Student: Which surface of the target does this antibody Fv cover? The target is a ubiquitin-like domain-containing protein from Lachnospiraceae, possibly just one domain of it.

Target: MILVDVYVPVMDEIYDFYLDEDVEIGLLIPQIAESICQKEQSVLKGNPDALTLWKPDIRSRLMRDTTLRKAGVGSGDRLLLV

Starting binder: VH: QVQLQESGPGLVKPSETLSLTCTVSGFFGSRAEWHWVRQAPGKGLEWLGVIRSGGTTTYNTPFTSRLTISVDTSKNQFSLKLSSVTAADTAVYYCAREDFNPFDHWGQGTLVTVSS VL: EIVLTQSPDFQSVTPKEKVTITCRASQSVAIFFHWYQQKPDQSPKLLIKHAPVLASGIPSRFSGSGSGTDFTLTINSLEAEDAATYYCQQSSNFNHTFGQGTKLEIK

Predicted structure:
Amino acid sequence: MILVDVYVPVMDEIYDFYLDEDVEIGLLIPQIAESICQKEQSVLKGNPDALTLWKPDIRSRLMRDTTLRKAGVGSGDRLLLV
Amino acid sequence: QVQLQESGPGLVKPSETLSLTCTVSGFFGSRAEWHWVRQAPGKGLEWLGVIRSGGTTTYNTPFTSRLTISVDTSKNQFSLKLSSVTAADTAVYYCAREDFNPFDHWGQGTLVTVSS
Amino acid sequence: EIVLTQSPDFQSVTPKEKVTITCRASQSVAIFFHWYQQKPDQSPKLLIKHAPVLASGIPSRFSGSGSGTDFTLTINSLEAEDAATYYCQQSSNFNHTFGQGTKLEIK
């Protein structure tokens, strides 16, 4: 489990998440989106399968078929969900 | 709320060094990146460079030999020095903040004229 | 260097009409692409961020689209207050660049 900040530009908000860094990112993205929707009591617009996760400090997309650990993401990192 | 303000001389002689300070009020931010952008009269925006929280800098290629950006976290300030200026360096100079959003906060801009 | 080329350089437009401004990057900038509005004697204002995302407080008549190399700013029903110069920007590498600007004037 790692603690990360996830910025969601459409919400203009930063959310703290404890994420399993060994779970495939393609499975994490829907979990993150659902948690934000539940917290905000709203629906993120658009296709959730079209959401992408980024590590913006290195300008790198985090691919759905890898893990946060393999992508070099650790606790204290800031992520972008677009 | 974050606010940025440029300060420094509005007139600089050719061949001398242009020196500006950006004072940041509100949240300075340990992860924000601090930029300088300029705009010559009647021209477009030109990115000059950035300083990051760790003190690392990146300068736009034409300016690498003349530009120095520094930060003083104790004063919530970051600064620009541009050496060996010419009339081509006459511009409005902006400081700007980047966090997750590129340049969501800008200073008001300050005109610097390079003239004898 | 990533070069951003805007089109058109200038457009005179009638209120209530749809306006389209394009920006093409010399190589992919992915989602690290943004639009700014600048009115005379003012600082630039962030309009659209991360390709299509409207910045806070920006009217819904503005929209952004595109990814990779080809991006479009659309104003669906032009208001008089939208007369300004518009700049695209890329932040996909650590050496940022702006497009040359597109000036909109009201007919």

Tutor: It covers strands and adjoining loops that mix hydrophobic and charged side chains. Every structure and binding effect here is computed, with nothing measured. Binder residues are marked heavy or light, and numbering runs sequentially along each chain.

Student: The first variant has E to D at heavy position 98 and I to L at light position 31. Heavy E98 forms a salt bridge with target R59, and light I31 rests against target W54 and V82. Is this bad news for binding?

Tutor: Yes, predicted binding suffers greatly, and no reliable pose emerges. The shorter aspartate may fail to reach R59, though leucine could also contribute.

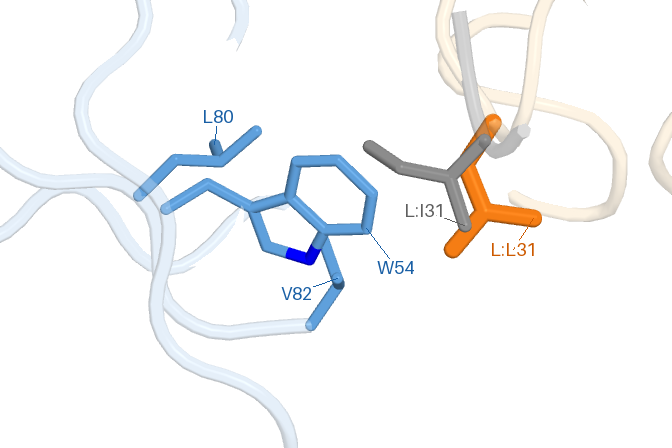
I to L at light position 31 beside target W54, L80 and V82, with the old side chain gray, the new orange and target residues blue. Dashes in these pictures mark polar contacts in a single prediction; the text goes by what most predictions agree on, which may be fewer bonds.

Student: Take D to S at heavy position 99 and F to I at heavy position 103. The aspartate pairs with target R78, while the phenylalanine has no stable contact. Does binding improve?

Tutor: No, it is predicted to worsen. The pose is uncertain, so lost charge pairing and altered loop support are only possibilities.

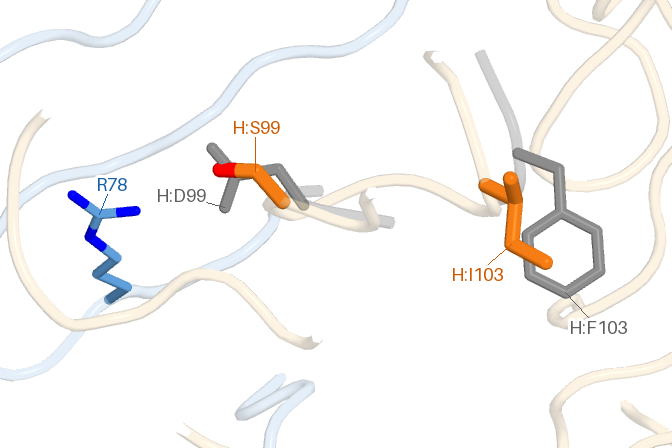
D to S at heavy position 99 and F to I at heavy position 103, with target R78.

Student: Heavy R31 lies against target R78, despite their like charges, and hydrogen-bonds to the target's G76 backbone. Light K49 hydrogen-bonds to target Y7, touches P9 and pairs with D12. Do R to Q at heavy position 31 and K to Y at light position 49 weaken or strengthen the grip?

Tutor: They weaken the modelled grip sharply, leaving no dependable pose. Tyrosine cannot replace lysine's charge beside D12, but either edit could be responsible.

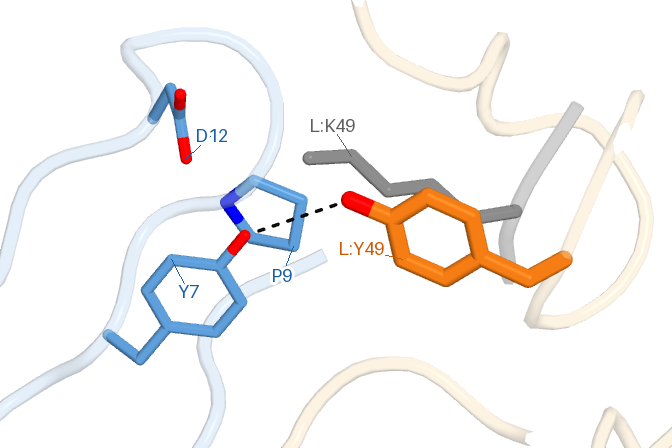
K to Y at light position 49, with target Y7, P9 and D12.

Student: How would you classify D to Y at heavy position 99 with I to V at light position 31? The aspartate pairs with target R78, and the isoleucine meets target W54 and V82.

Tutor: About neutral for predicted affinity, so the start remains the current lead. Valine keeps those contacts, and tyrosine settles against target I14, perhaps offsetting the lost salt bridge. Heavy R31 gains a backbone hydrogen bond to target R78, while heavy E33 comes near the similarly charged target D57.

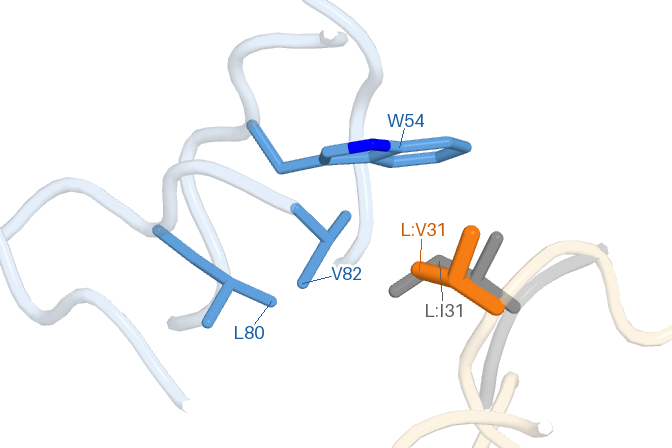
I to V at light position 31, with target W54, L80 and V82.

Student: At those same contacts, how do D to E at heavy position 99 and I to L at light position 31 affect recognition?

Tutor: Predicted recognition suffers, with no trustworthy pose. Charge and hydrophobicity are conserved, which suggests that length or branching matters.

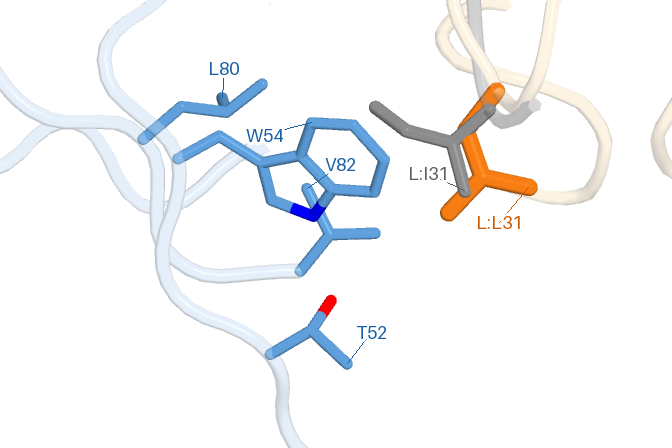
I to L at light position 31, with target T52, W54, L80 and V82.

Student: Now pair I to L at light position 31, beside target W54 and V82, with E to Q at heavy position 98, the partner of target R59. Is affinity likely to rise or fall?

Tutor: It is expected to fall steeply, and the pose is unresolved. Glutamine has glutamate's size without its charge, so the salt bridge may matter, although leucine again clouds the comparison.

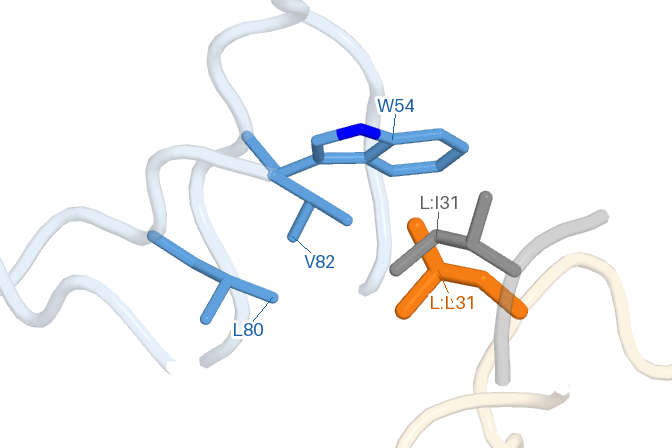
I to L at light position 31, near target W54, L80 and V82.

Student: Neither heavy G29 nor heavy E33 steadily touches the target. Are G to D at position 29 and E to N at position 33 bad news?

Tutor: No, predicted binding rises, and this becomes the current lead. The contacts don't explain it: neither new residue makes a steady one, and heavy R31 loses its bond to target G76. Removing a negative charge near target D57 might help.

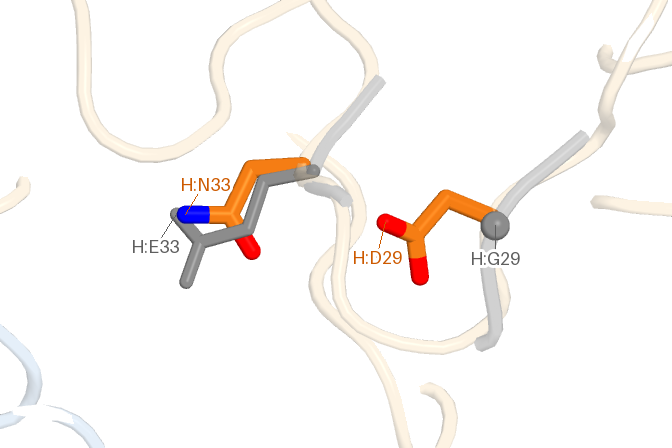
G to D at heavy position 29 and E to N at heavy position 33, with no target residue close enough to draw.

Student: Heavy N101 touches and hydrogen-bonds to target Y7, and light S92 grazes target R59. Do N to M at heavy position 101 and S to F at light position 92 improve binding?

Tutor: No, computed binding worsens. Both new residues press against R59, and the phenylalanine adds a backbone hydrogen bond to it, but heavy E98 loses its salt bridge. The added bulk may displace a more valuable partner.

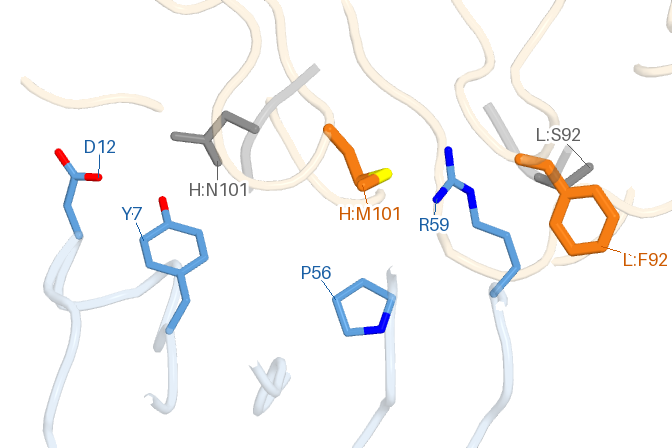
N to M at heavy position 101 and S to F at light position 92, with target Y7, D12, P56 and R59.

Student: What happens to the grip with V to I at light position 53 and S to A at light position 91? The valine covers target P9 and V10, and the serine's backbone hydrogen-bonds to target R59.

Tutor: The predicted grip strengthens, and both edits join the current lead. Isoleucine rests on P9, and alanine keeps the backbone bond, which needs no hydroxyl. Heavy D29 now pairs with target R78, heavy R52 hydrogen-bonds to the target's D57 backbone, and light H96 bonds to R59, while heavy N101 leaves target Y7. The benefit may come from this wider resettling.

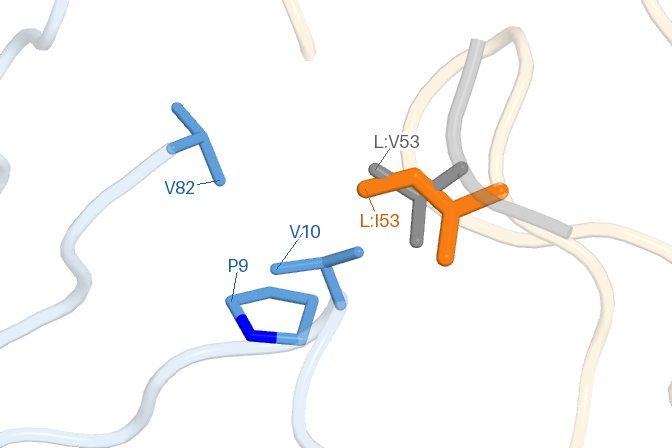
V to I at light position 53, with target P9, V10 and V82.

Student: Classify R to I at heavy position 52 with F to L at heavy position 103. The arginine holds the target's D57 backbone, and the phenylalanine has no lasting contact.

Tutor: Affinity-reducing, by prediction. Neither replacement steadily engages the target. The lost hydrogen bond is a plausible cause, though heavy F103 may matter indirectly.

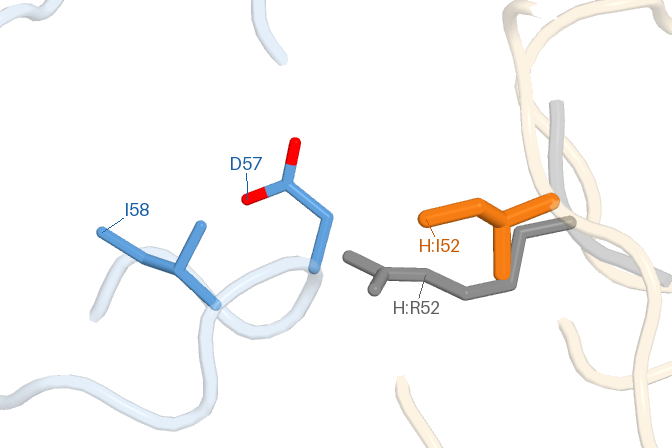
R to I at heavy position 52, with target D57 and I58.

Student: Heavy R31 now pairs with target D5 while lying against R78, and heavy E98 still pairs with target R59. How do R to N at position 31 and E to M at position 98 affect recognition?

Tutor: Modelled recognition suffers badly, with no credible pose. Neutral side chains cannot keep those salt bridges, which probably matters, but the edits' effects cannot be separated.

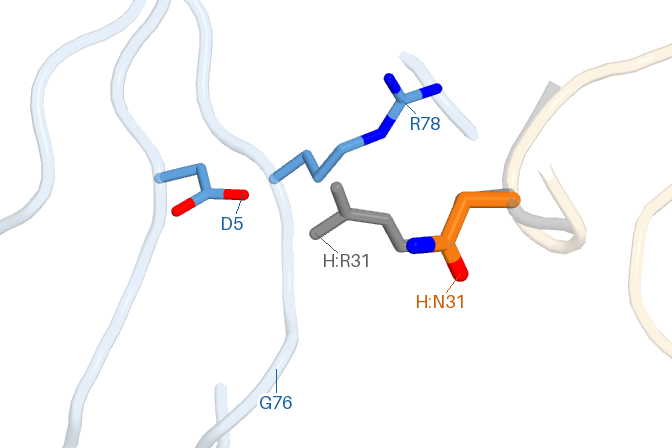
R to N at heavy position 31, with the variant laid onto the earlier design's pose beside target D5, G76 and R78.

Student: Would A to Y at heavy position 32 and R to Y at heavy position 52 gain or lose affinity? The alanine just brushes target R78, and the arginine bonds to the target's D57 backbone.

Tutor: A large loss is predicted. No pose is convincing, so crowding by the aromatic rings is only a guess.

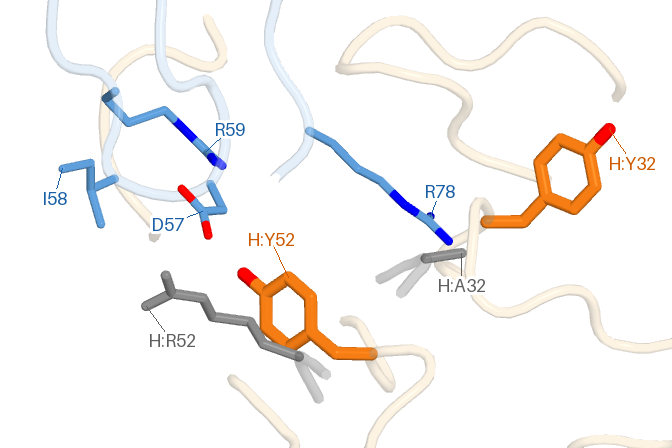
A to Y at heavy position 32 and R to Y at heavy position 52, with target D57, I58, R59 and R78.

Student: Is there trouble in A to D at heavy position 32 with F to Q at heavy position 100? The alanine skims target R78, and the phenylalanine nestles among target Y7, I14 and R78.

Tutor: Yes, predicted binding drops sharply. Aspartate gains a salt bridge to R78 and glutamine touches the ring's former neighbours, while heavy R52 loses its bond to target D57. A polar amide probably replaces aromatic packing poorly, though burying the aspartate could also be costly.

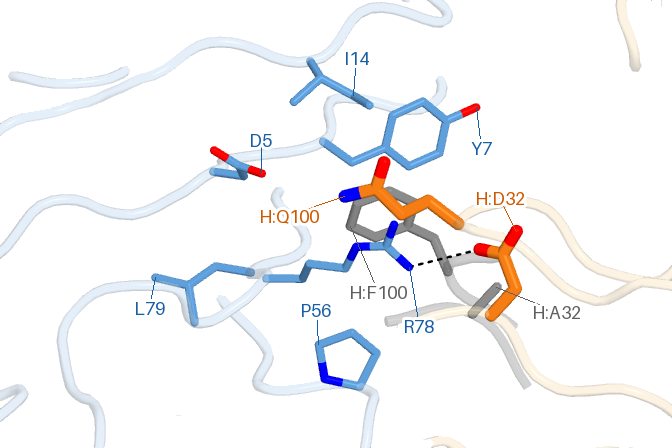
A to D at heavy position 32 and F to Q at heavy position 100, with target residues including Y7, I14 and R78.

Student: Do A to V at heavy position 32 and A to E at light position 30 improve binding? The heavy alanine grazes target R78, and the light one sits against target W54.

Tutor: Yes, predicted binding improves, making this the current lead. Valine still only grazes R78, glutamate still meets W54, and heavy D29 loses its salt bridge to R78. Larger side chains may fill space better, but the contacts offer no clear explanation.

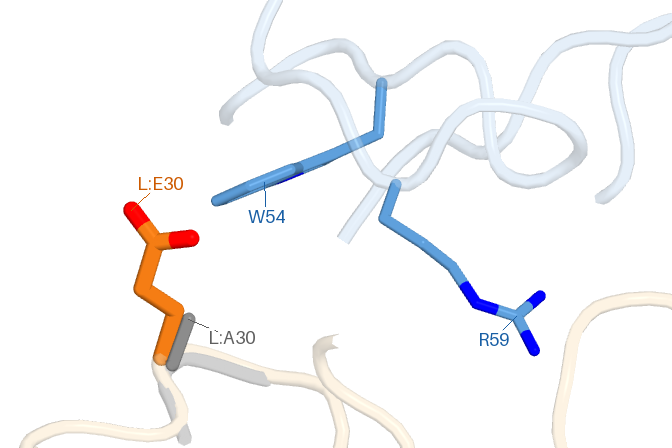
A to E at light position 30, with target W54 and R59.

Student: Heavy S53 has no steady contact, and heavy N101 now scarcely reaches target R59. Do S to P at position 53 and N to M at position 101 tighten or loosen the grip?

Tutor: They loosen the computed grip, even though methionine lies against target P56 and R59, and heavy F100 also reaches P56. Proline may strain its loop, or methionine may suit this spot poorly.

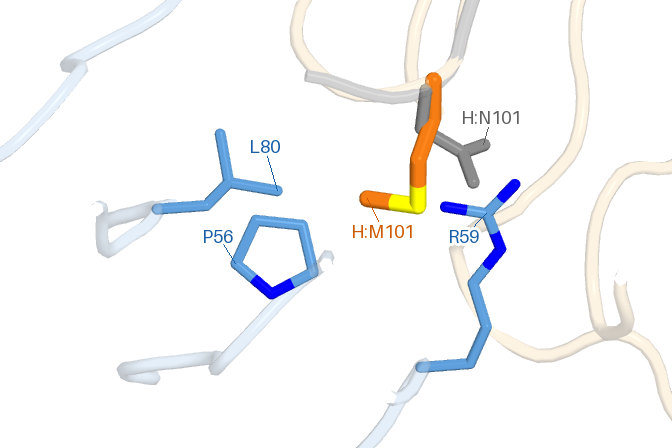
N to M at heavy position 101, with target P56, R59 and L80.

Student: How would you class I to T at light position 31 with N to E at light position 93? The isoleucine covers target W54 and V82, and the asparagine brushes target R59.

Tutor: As reducing predicted affinity. Threonine leaves W54 and hardly reaches V82, glutamate forms no salt bridge, and light F32 trades target R59 for L80. Lost hydrophobic packing seems a likely cause.

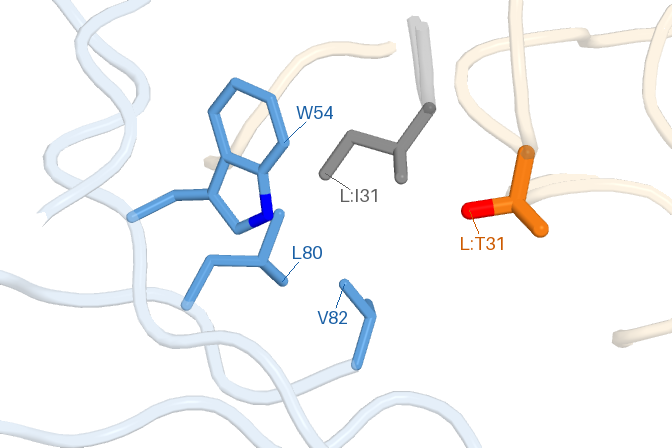
I to T at light position 31, with target W54, L80 and V82.

Student: Assess I to T at light position 31 with I to T at light position 53. The former isoleucine meets target W54 and V82, and the latter now touches both target P9 and V10.

Tutor: Expected affinity falls greatly. Light T31 and F32 behave as in the previous variant, while light T53 hydrogen-bonds to the target's P9 backbone and touches D12. That bond apparently cannot repay the hydrophobic contact lost across both patches.

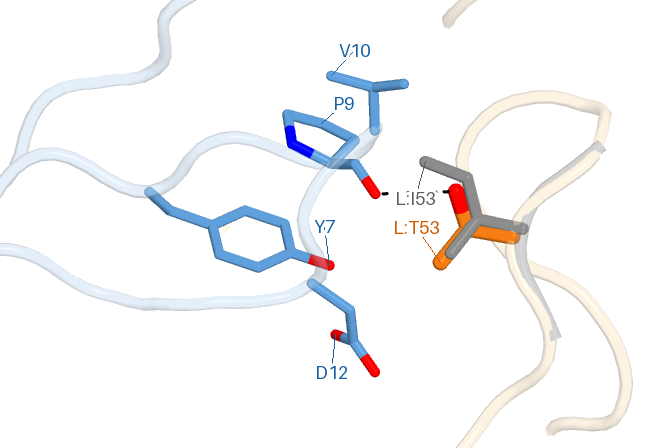
I to T at light position 53, with the old binder laid onto the new pose beside target Y7, P9, V10 and D12.

Student: Which design comes out best overall?

Tutor: The current lead, with far better predicted binding than the start and a confidently modelled interface. Its heavy chain carries G to D at position 29, A to V at position 32 and E to N at position 33. Its light chain carries A to E at position 30, V to I at position 53 and S to A at position 91. These arrive in pairs, so none earns individual credit.

Final binder: VH: QVQLQESGPGLVKPSETLSLTCTVSGFFDSRVNWHWVRQAPGKGLEWLGVIRSGGTTTYNTPFTSRLTISVDTSKNQFSLKLSSVTAADTAVYYCAREDFNPFDHWGQGTLVTVSS VL: EIVLTQSPDFQSVTPKEKVTITCRASQSVEIFFHWYQQKPDQSPKLLIKHAPILASGIPSRFSGSGSGTDFTLTINSLEAEDAATYYCQQASNFNHTFGQGTKLEIK

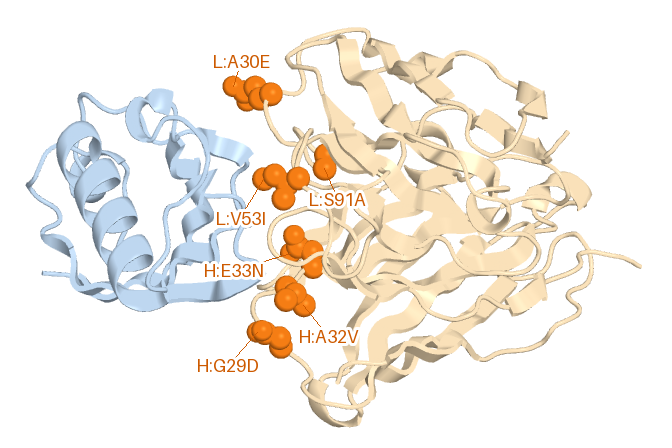
The whole final complex, with the target pale blue, the binder pale orange and side chains that differ from the start as orange spheres.

Student: So what does this target want from a binder?

Tutor: The predictions favor complementary charges: heavy E98 at target R59, light K49 at target D12, and heavy R31 at target D5. Heavy D99 pairs with target R78, although a variant with tyrosine there holds level. Light H96 and the backbone of light A91 add hydrogen bonds to R59.

They also favor an aromatic heavy F100 among target Y7, I14 and R78, and hydrophobic, beta-branched side chains at light 31, against target W54 and V82, and at light 53, against target P9 and V10. With the caution that paired edits demand, they argue against polar replacements at those positions, leucine at light 31, shortening or neutralising heavy E98, and extra bulk around target R59.